Student: How can a nanobody grip a surface where greasy side chains, which favor burial, sit among charged and polar ones that need water or a partner? My target is the cell division protein SepF from a Candidatus Lokiarchaeota archaeon.

Target sequence: MKITAEEKQVNPPVYIRKLELQDQRDLKHISENLAKNRILFVQTRLFFEQHQHDLITLKNTMNKLKQICMRHGGSVGRIGDDILVLTPNDQIKLY

Starting nanobody, numbered sequentially along the chain: QVQLVESGGGLVQPGRSLRLSCAASGYTISSDTVAWYRQAPGKQRELVASISRWGSTYYADSVKGRFTISRDNGKNTVYLQMNSLKPEDTAVYYCNVVLPDYWGQGTQVTVSS

Predicted starting complex, target first:
């Protein structure tokens, strides 16, 4: 007679992390954190300051950031002028 | 939702002035970079001027000293003052907000004798 123990499922904590966006190289780090199911508060002030007149870079980087978030099933929101909130999956909703 | 409405275009003689307006609703226009682009028939859309949230401005070489971009946060509006107009300035002028990258419908400016 075999006795099978039911595997217990534990809901891991969800972490919130603040990150800086300064240029497109930071997108990999953002993607890595979303893959770990973290909620991200991304400071964008330096990015916008450094690229004020480079609208192509501003638009491309923001589009890539949205695409990264969508690939994980998450959403992008804005808090105030320069903070973006990124959610890591479709179970954490922004209202 | 964001809506951008350009106005102030028209037909003018060379050397005259026009002021274009970009009025925003559903978005606080002072929170982001706002740009004016133009597109002449058969040409690619080109950046004319931009203004950052901090008031820093940029102008294409072809319009420096003649055009001035400004904003009136109380009216949620960005302006393009266009002085000393030339036939080469003839185009449809578009207002653009960088994030969330919305465009207005455009306003025609025609500079002709």
């Amino acid at each position: 007679m075999k006795i099978t123990a039911e595997e217990k499922q534990v809901n891991p904590p969800v972490y919130i992390r603040k990150l800086e966006l300064q240029d497109q190289r930071d997108l990999k780090h953002i993607s890595e954190n979303l893959a770990k199911n973290r909620i991200l508060f991304v400071q964008t002030r330096l990015f916008f300051e450094q690229h004020q007149h480079d609208l192509i870079t501003l638009k491309n980087t923001m589009n890539k950031l949205k695409q990264i978030c969508m690939r994980h099933g998450g959403s992008v929101g804005r808090i105030g002028d320069d903070i973006l909130v990124l959610t890591p999956n479709d179970q954490i909703k922004l209202y | 939702q964001v809506q951008l409405v350009e106005s102030g275009g028209g037909l003018v003689q060379p050397g005259r002035s026009l002021r274009l307006s970009c009025a925003a609703s559903g978005y606080t226009i002072s929170s982001d970079t706002v740009a004016w682009y133009r597109q002449a028939p058969g040409k690619q859309r080109e950046l004319v001027a931009s203004i950052s949230r901090w008031g820093s401005t940029y102008y294409a070489d072809s319009v420096k000293g003649r055009f001035t971009i400004s904003r009136d946060n109380g009216k949620n509006t960005v302006y393009l003052q266009m002085n000393s107009l030339k036939p080469e300035d003839t185009a449809v002028y578009y207002c653009n907000v960088v994030l969330p990258d919305y465009w207005g419908q455009g306003t025609q400016v025609t500079v002709s004798s």

Tutor: It has to cover the former without stranding the latter. Every structure and outcome here is a model's prediction, untested by experiment. We compare each design with the reference, the best so far, beginning with your starting nanobody.

Student: Does threonine 33 to valine strengthen or weaken the complex?

Tutor: It is predicted to weaken it greatly. Thr33, in CDR1, only grazes the target's Gln52 and Leu55. Valine swaps its hydroxyl for a methyl, and the nanobody no longer docks convincingly. Such faint contacts don't explain the loss.

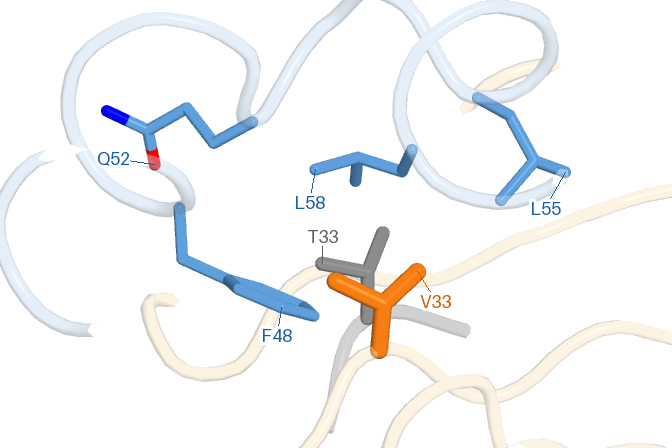
Threonine 33 to valine, with the old side chain gray, the new one orange, and target Phe48, Gln52, Leu55 and Leu58 blue. These views use one predicted model apiece and draw its polar contacts as dashes; the text follows the consensus of the predictions, so the two can differ.

Student: Tell me what serine 56 to valine does to affinity.

Tutor: It lowers predicted affinity. Ser56, in CDR2, hydrogen-bonds to the target's His53. Valine's side chain cannot, which may be why no reliable binding geometry emerges.

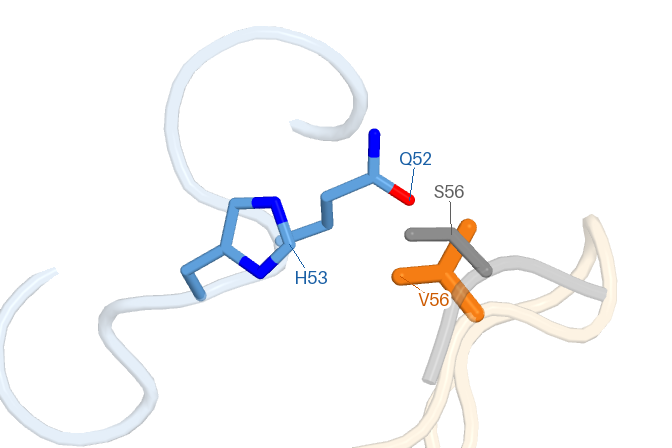
Serine 56 to valine, with target Gln52 and His53.

Student: Explain briefly how serine 50 to valine changes binding.

Tutor: It severely erodes modelled binding. Ser50, in CDR2, brushes the target's His53 and Leu55, whereas the valine design has no trustworthy placement. The hydroxyl may matter, though it has no evident partner in this complex.

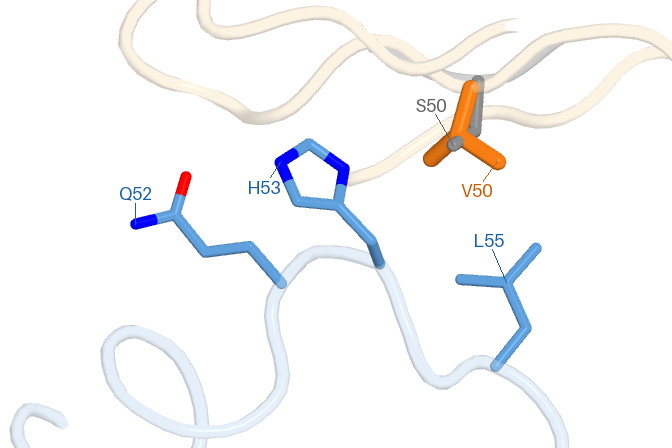
Serine 50 to valine, laid onto the earlier pose, with target Gln52, His53 and Leu55.

Student: How does arginine 53 to methionine look for binding?

Tutor: Unremarkable, with predicted binding about unchanged. Arg53, in CDR2, lies against the target's Phe48 and hydrogen-bonds to the Asp81 backbone, near the like-charged Arg78. The methionine design docks differently, with Met53 just reaching the target's Arg17, so this doesn't show that methionine can do arginine's job. The reference stays.

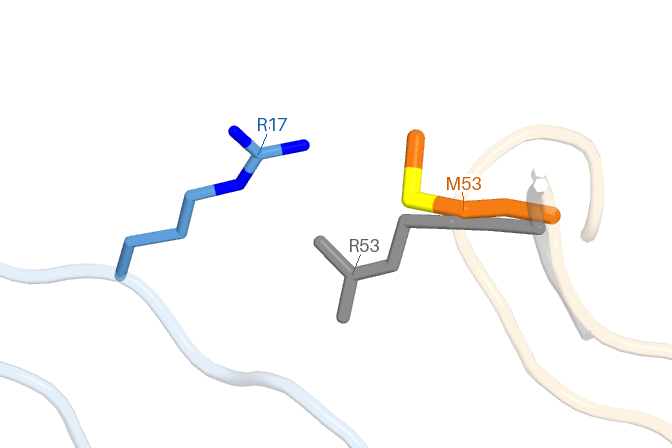
Arginine 53 to methionine, with the old binder laid onto the new pose, beside target Arg17.

Student: Does aspartate 32 to serine strengthen or weaken the complex?

Tutor: It weakens the modelled complex. Asp32, in CDR1, makes only glancing contact with the target's Arg78, and with serine the docking becomes uncertain. Perhaps the negative charge helps near that arginine even at a distance.

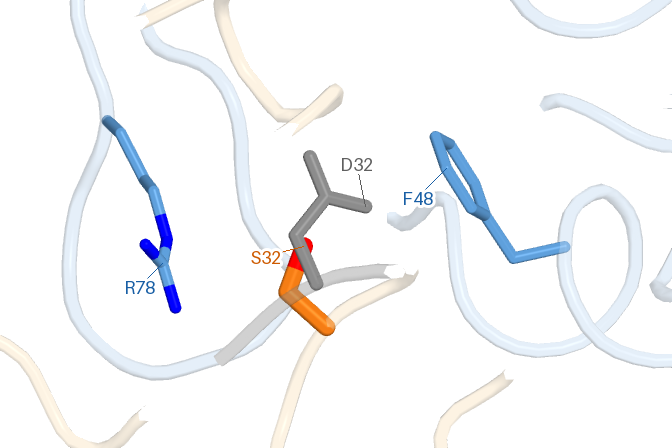
Aspartate 32 to serine, with target Phe48 and Arg78.

Student: What does serine 56 to histidine do to affinity?

Tutor: It lowers it sharply in the prediction. Serine's hydrogen bond to the target's His53 gives way to no dependable arrangement at all. Histidine can hydrogen-bond, so taken with valine, this suggests the position needs to be small as well as polar.

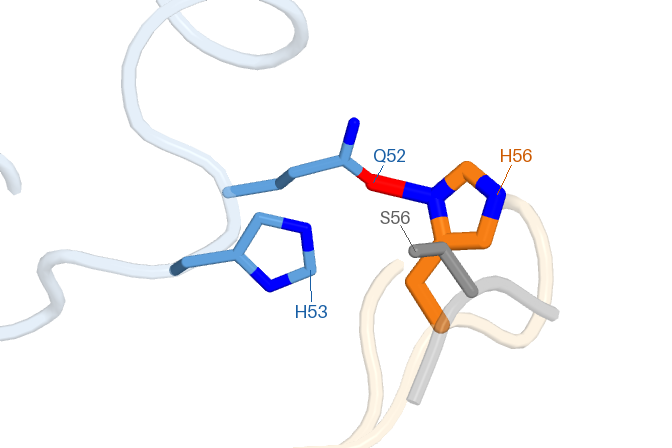
Serine 56 to histidine, with target Gln52 and His53.

Student: How does arginine 53 to leucine change binding?

Tutor: It erodes computed binding badly. Leucine's side chain cannot replace arginine's hydrogen bond to the target's Asp81 backbone, and no convincing complex forms. Methionine also left the original pose, so that pose may need a long hydrogen-bond donor here.

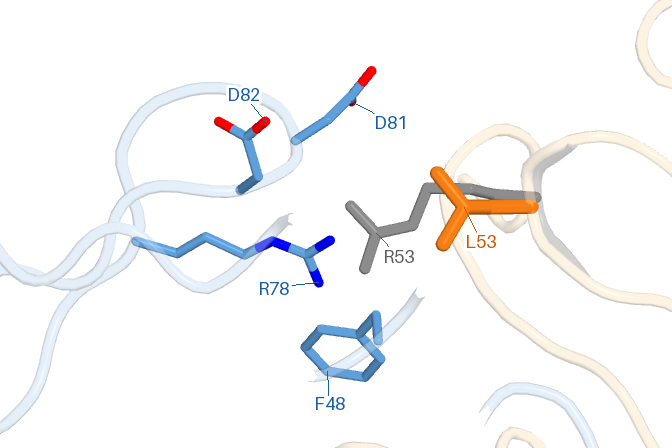
Arginine 53 to leucine, laid onto the earlier pose, with target Phe48, Arg78, Asp81 and Asp82.

Student: How does serine 52 to glycine look?

Tutor: Neutral, with predicted binding much the same. Ser52, in CDR2, rests against the target's Gln52 and hydrogen-bonds to it. Without that side chain the nanobody sits differently, with Gly52 skimming the target's Gln22. A side chain here may help set the pose. We keep the reference.

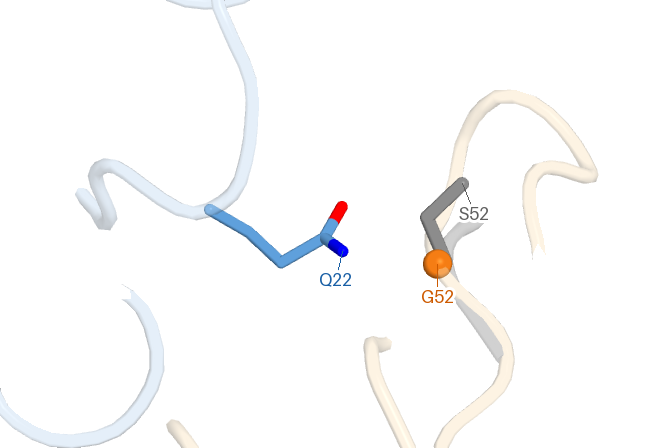
Serine 52 to glycine, with the old binder laid onto the new pose, beside target Gln22.

Student: Does serine 52 to leucine strengthen or weaken the complex?

Tutor: It is predicted to strengthen it greatly, and this design becomes the reference. Leu52 gives up serine's hydrogen bond but nestles against the target's Phe48, Glu49 and Gln52. Covering that aromatic ring and the neighboring carbon chains probably repays the loss.

The pose shifts too. The nanobody's Ser50 now hydrogen-bonds to target Gln52, its Leu47 meets His53, and its Arg53 leans on Arg78. Meanwhile its Tyr27 and Ser56 lose their hydrogen bonds to target Arg78 and His53, and its Trp54 leaves Gln52.

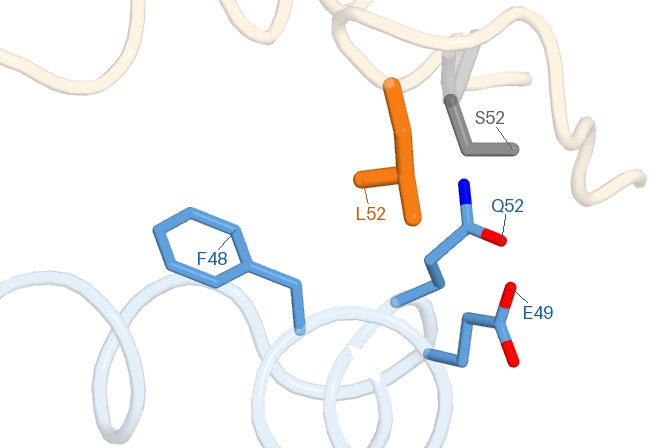
Serine 52 to leucine, with target Phe48, Glu49 and Gln52.

Student: Tell me what leucine 99 to tryptophan does to affinity.

Tutor: It lowers expected affinity. Leu99, in CDR3, fits among the target's Phe48, Leu58, Lys59 and Met62. Of these, tryptophan keeps only Met62, while reaching Lys66 and hydrogen-bonding to Asn63 and, through backbone, Arg78. Elsewhere new polar contacts form, including a salt bridge from the nanobody's Asp32 to target Arg78, but its Ser56 loses a bond to target Glu49. The ring seems too large for leucine's hydrophobic niche.

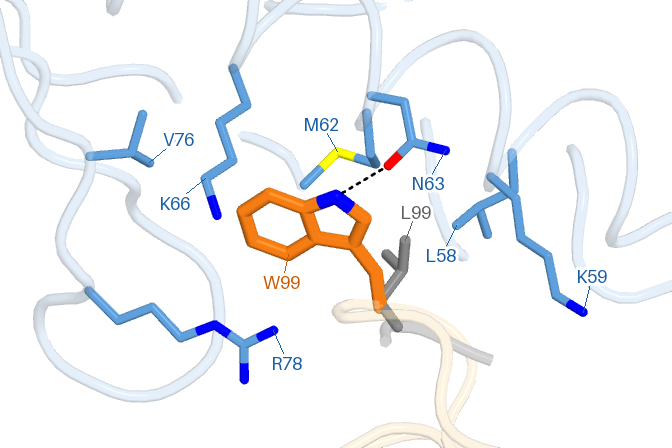
Leucine 99 to tryptophan, with target residues including Leu58, Lys59, Met62, Asn63 and Lys66.

Student: How does threonine 33 to valine change binding on this reference?

Tutor: It leaves predicted binding about as is, so it isn't kept. Thr33 now brushes the target's Phe48 and Leu55, and valine settles against Phe48. The same substitution was very costly earlier, so perhaps the Leu52 interface is secure enough to absorb it.

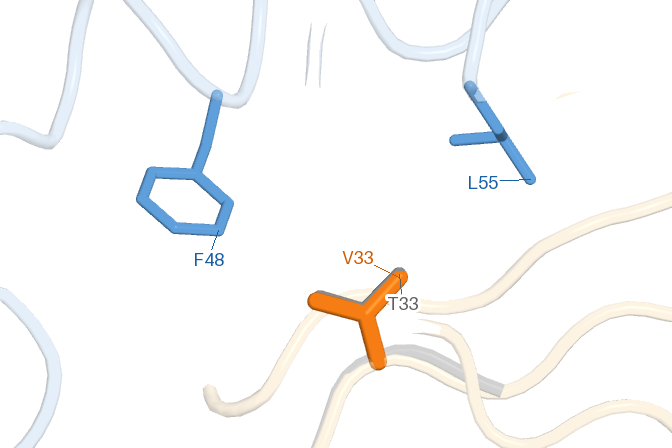
Threonine 33 to valine, with target Phe48 and Leu55.

Student: How does arginine 53 to lysine look for binding?

Tutor: Poor; modelled binding deteriorates. Lysine keeps the contact and backbone hydrogen bond with the target's Asp81, but stops packing against Arg78 while remaining near its like charge. The nanobody's Ser31 and Asp32 gain polar contacts with Arg78, apparently too little compensation. Arginine's broad, flat tip may offer something that charge alone does not.

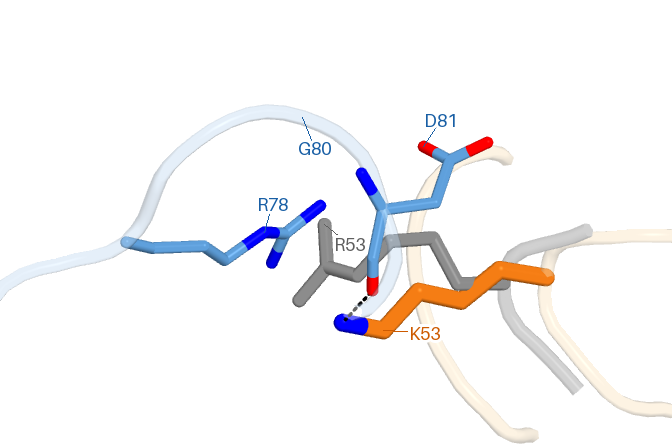
Arginine 53 to lysine, with target Arg78, Gly80 and Asp81.

Student: Does proline 100 to alanine strengthen or weaken the complex?

Tutor: It strengthens the predicted complex, giving a new reference that also carries Leu52. Neither residue at this CDR3 position touches the target consistently, so contacts don't explain it. Removing proline's backbone constraint might let the loop settle better.

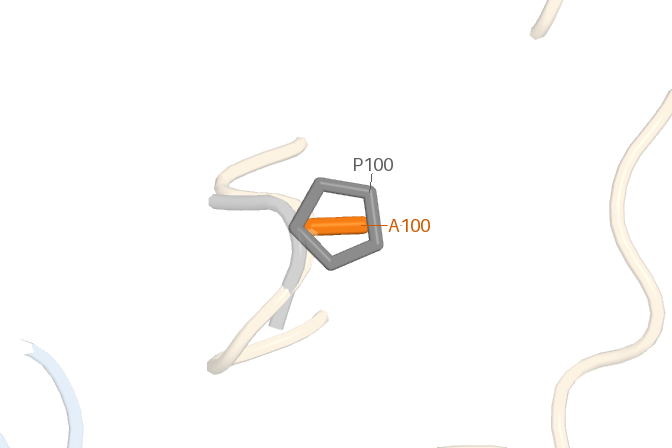
Proline 100 to alanine, with no target residue close enough to be drawn.

Student: What does aspartate 101 to serine do to affinity?

Tutor: It leaves computed affinity essentially unchanged. Asp101, in CDR3, lies against the target's Lys59 and forms a salt bridge with it. Serine offers a hydrogen bond instead, which seems to suffice. The reference keeps aspartate.

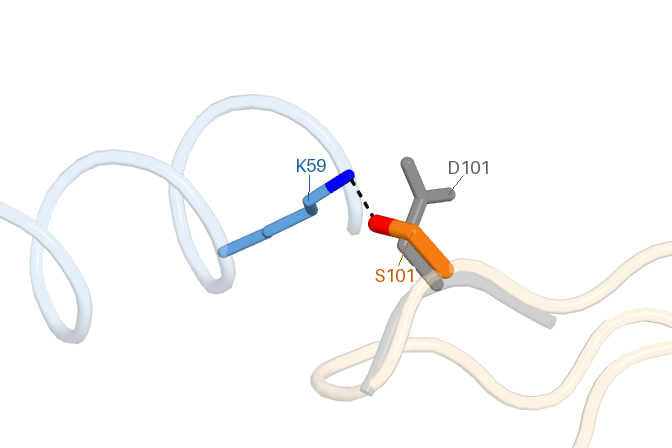
Aspartate 101 to serine, with target Lys59.

Student: Explain how tryptophan 54 to histidine changes binding.

Tutor: It erodes predicted binding heavily. Trp54, in CDR2, spreads over the target's Arg45, Phe48, Glu49, Asp81 and Asp82, and hydrogen-bonds to Glu49. Histidine hydrogen-bonds to Arg45, Glu49 and Asp82, but no longer packs against Phe48 or Asp82. Broad coverage appears more valuable here than extra polar bonds, which must compete with water.

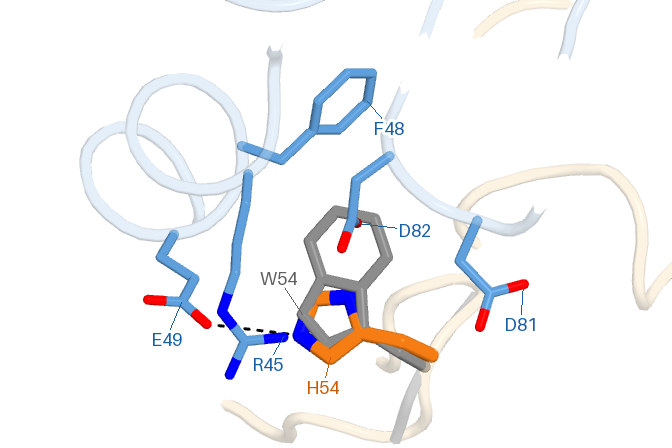
Tryptophan 54 to histidine, with target Arg45, Phe48, Glu49, Asp81 and Asp82.

Student: How does serine 50 to threonine look?

Tutor: Unremarkable, with little change in modelled binding, so serine stays. Threonine preserves the hydrogen bond to the target's Gln52 and adds contact with Leu55, as does the nanobody's Tyr37. Its tolerance, unlike similarly shaped valine's, hints that the hydroxyl matters, although valine was tested on a different reference.

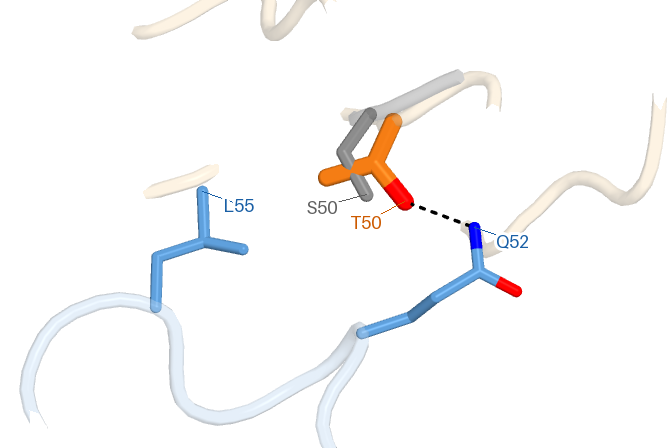
Serine 50 to threonine, with target Gln52 and Leu55.

Student: Which design is best overall?

Tutor: The one combining serine 52 to leucine with proline 100 to alanine. It is predicted to bind far better than the start, with a confidently modelled interface.

Final sequence: QVQLVESGGGLVQPGRSLRLSCAASGYTISSDTVAWYRQAPGKQRELVASILRWGSTYYADSVKGRFTISRDNGKNTVYLQMNSLKPEDTAVYYCNVVLADYWGQGTQVTVSS

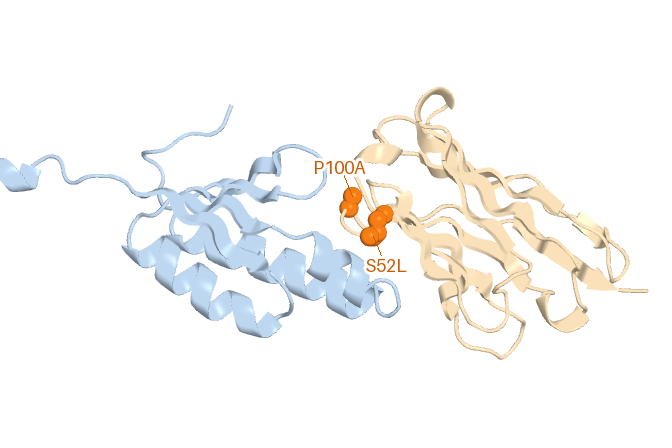
The whole final complex, with the target pale blue, the binder pale orange and side chains that differ from the start as orange spheres.

Student: So what does this target want from a binder?

Tutor: The predictions favor hydrophobic coverage around the target's Phe48, supplied by the nanobody's Leu52, broad Trp54 and compact Leu99. The nanobody's Leu47 and Val98 cover target Leu55, and its Tyr58 lies against Gln52 and His53, though those positions went unvaried.

Around that core, they favor arginine at nanobody position 53 for target Arg78, Gly80 and Asp81, a small hydroxyl side chain at 50 for target Gln52, and serine at 56 for target Glu49 and Gln52. Position 101 accepts aspartate or serine opposite target Lys59, and alanine is preferred to proline at 100.

They argue against histidine at nanobody position 54, tryptophan at 99, and leucine or lysine at 53. On the starting design, they also disfavor valine at 33 or 50, valine or histidine at 56, and serine at 32. Above all, they disfavor trading packing on the target's Phe48 for extra hydrogen bonds.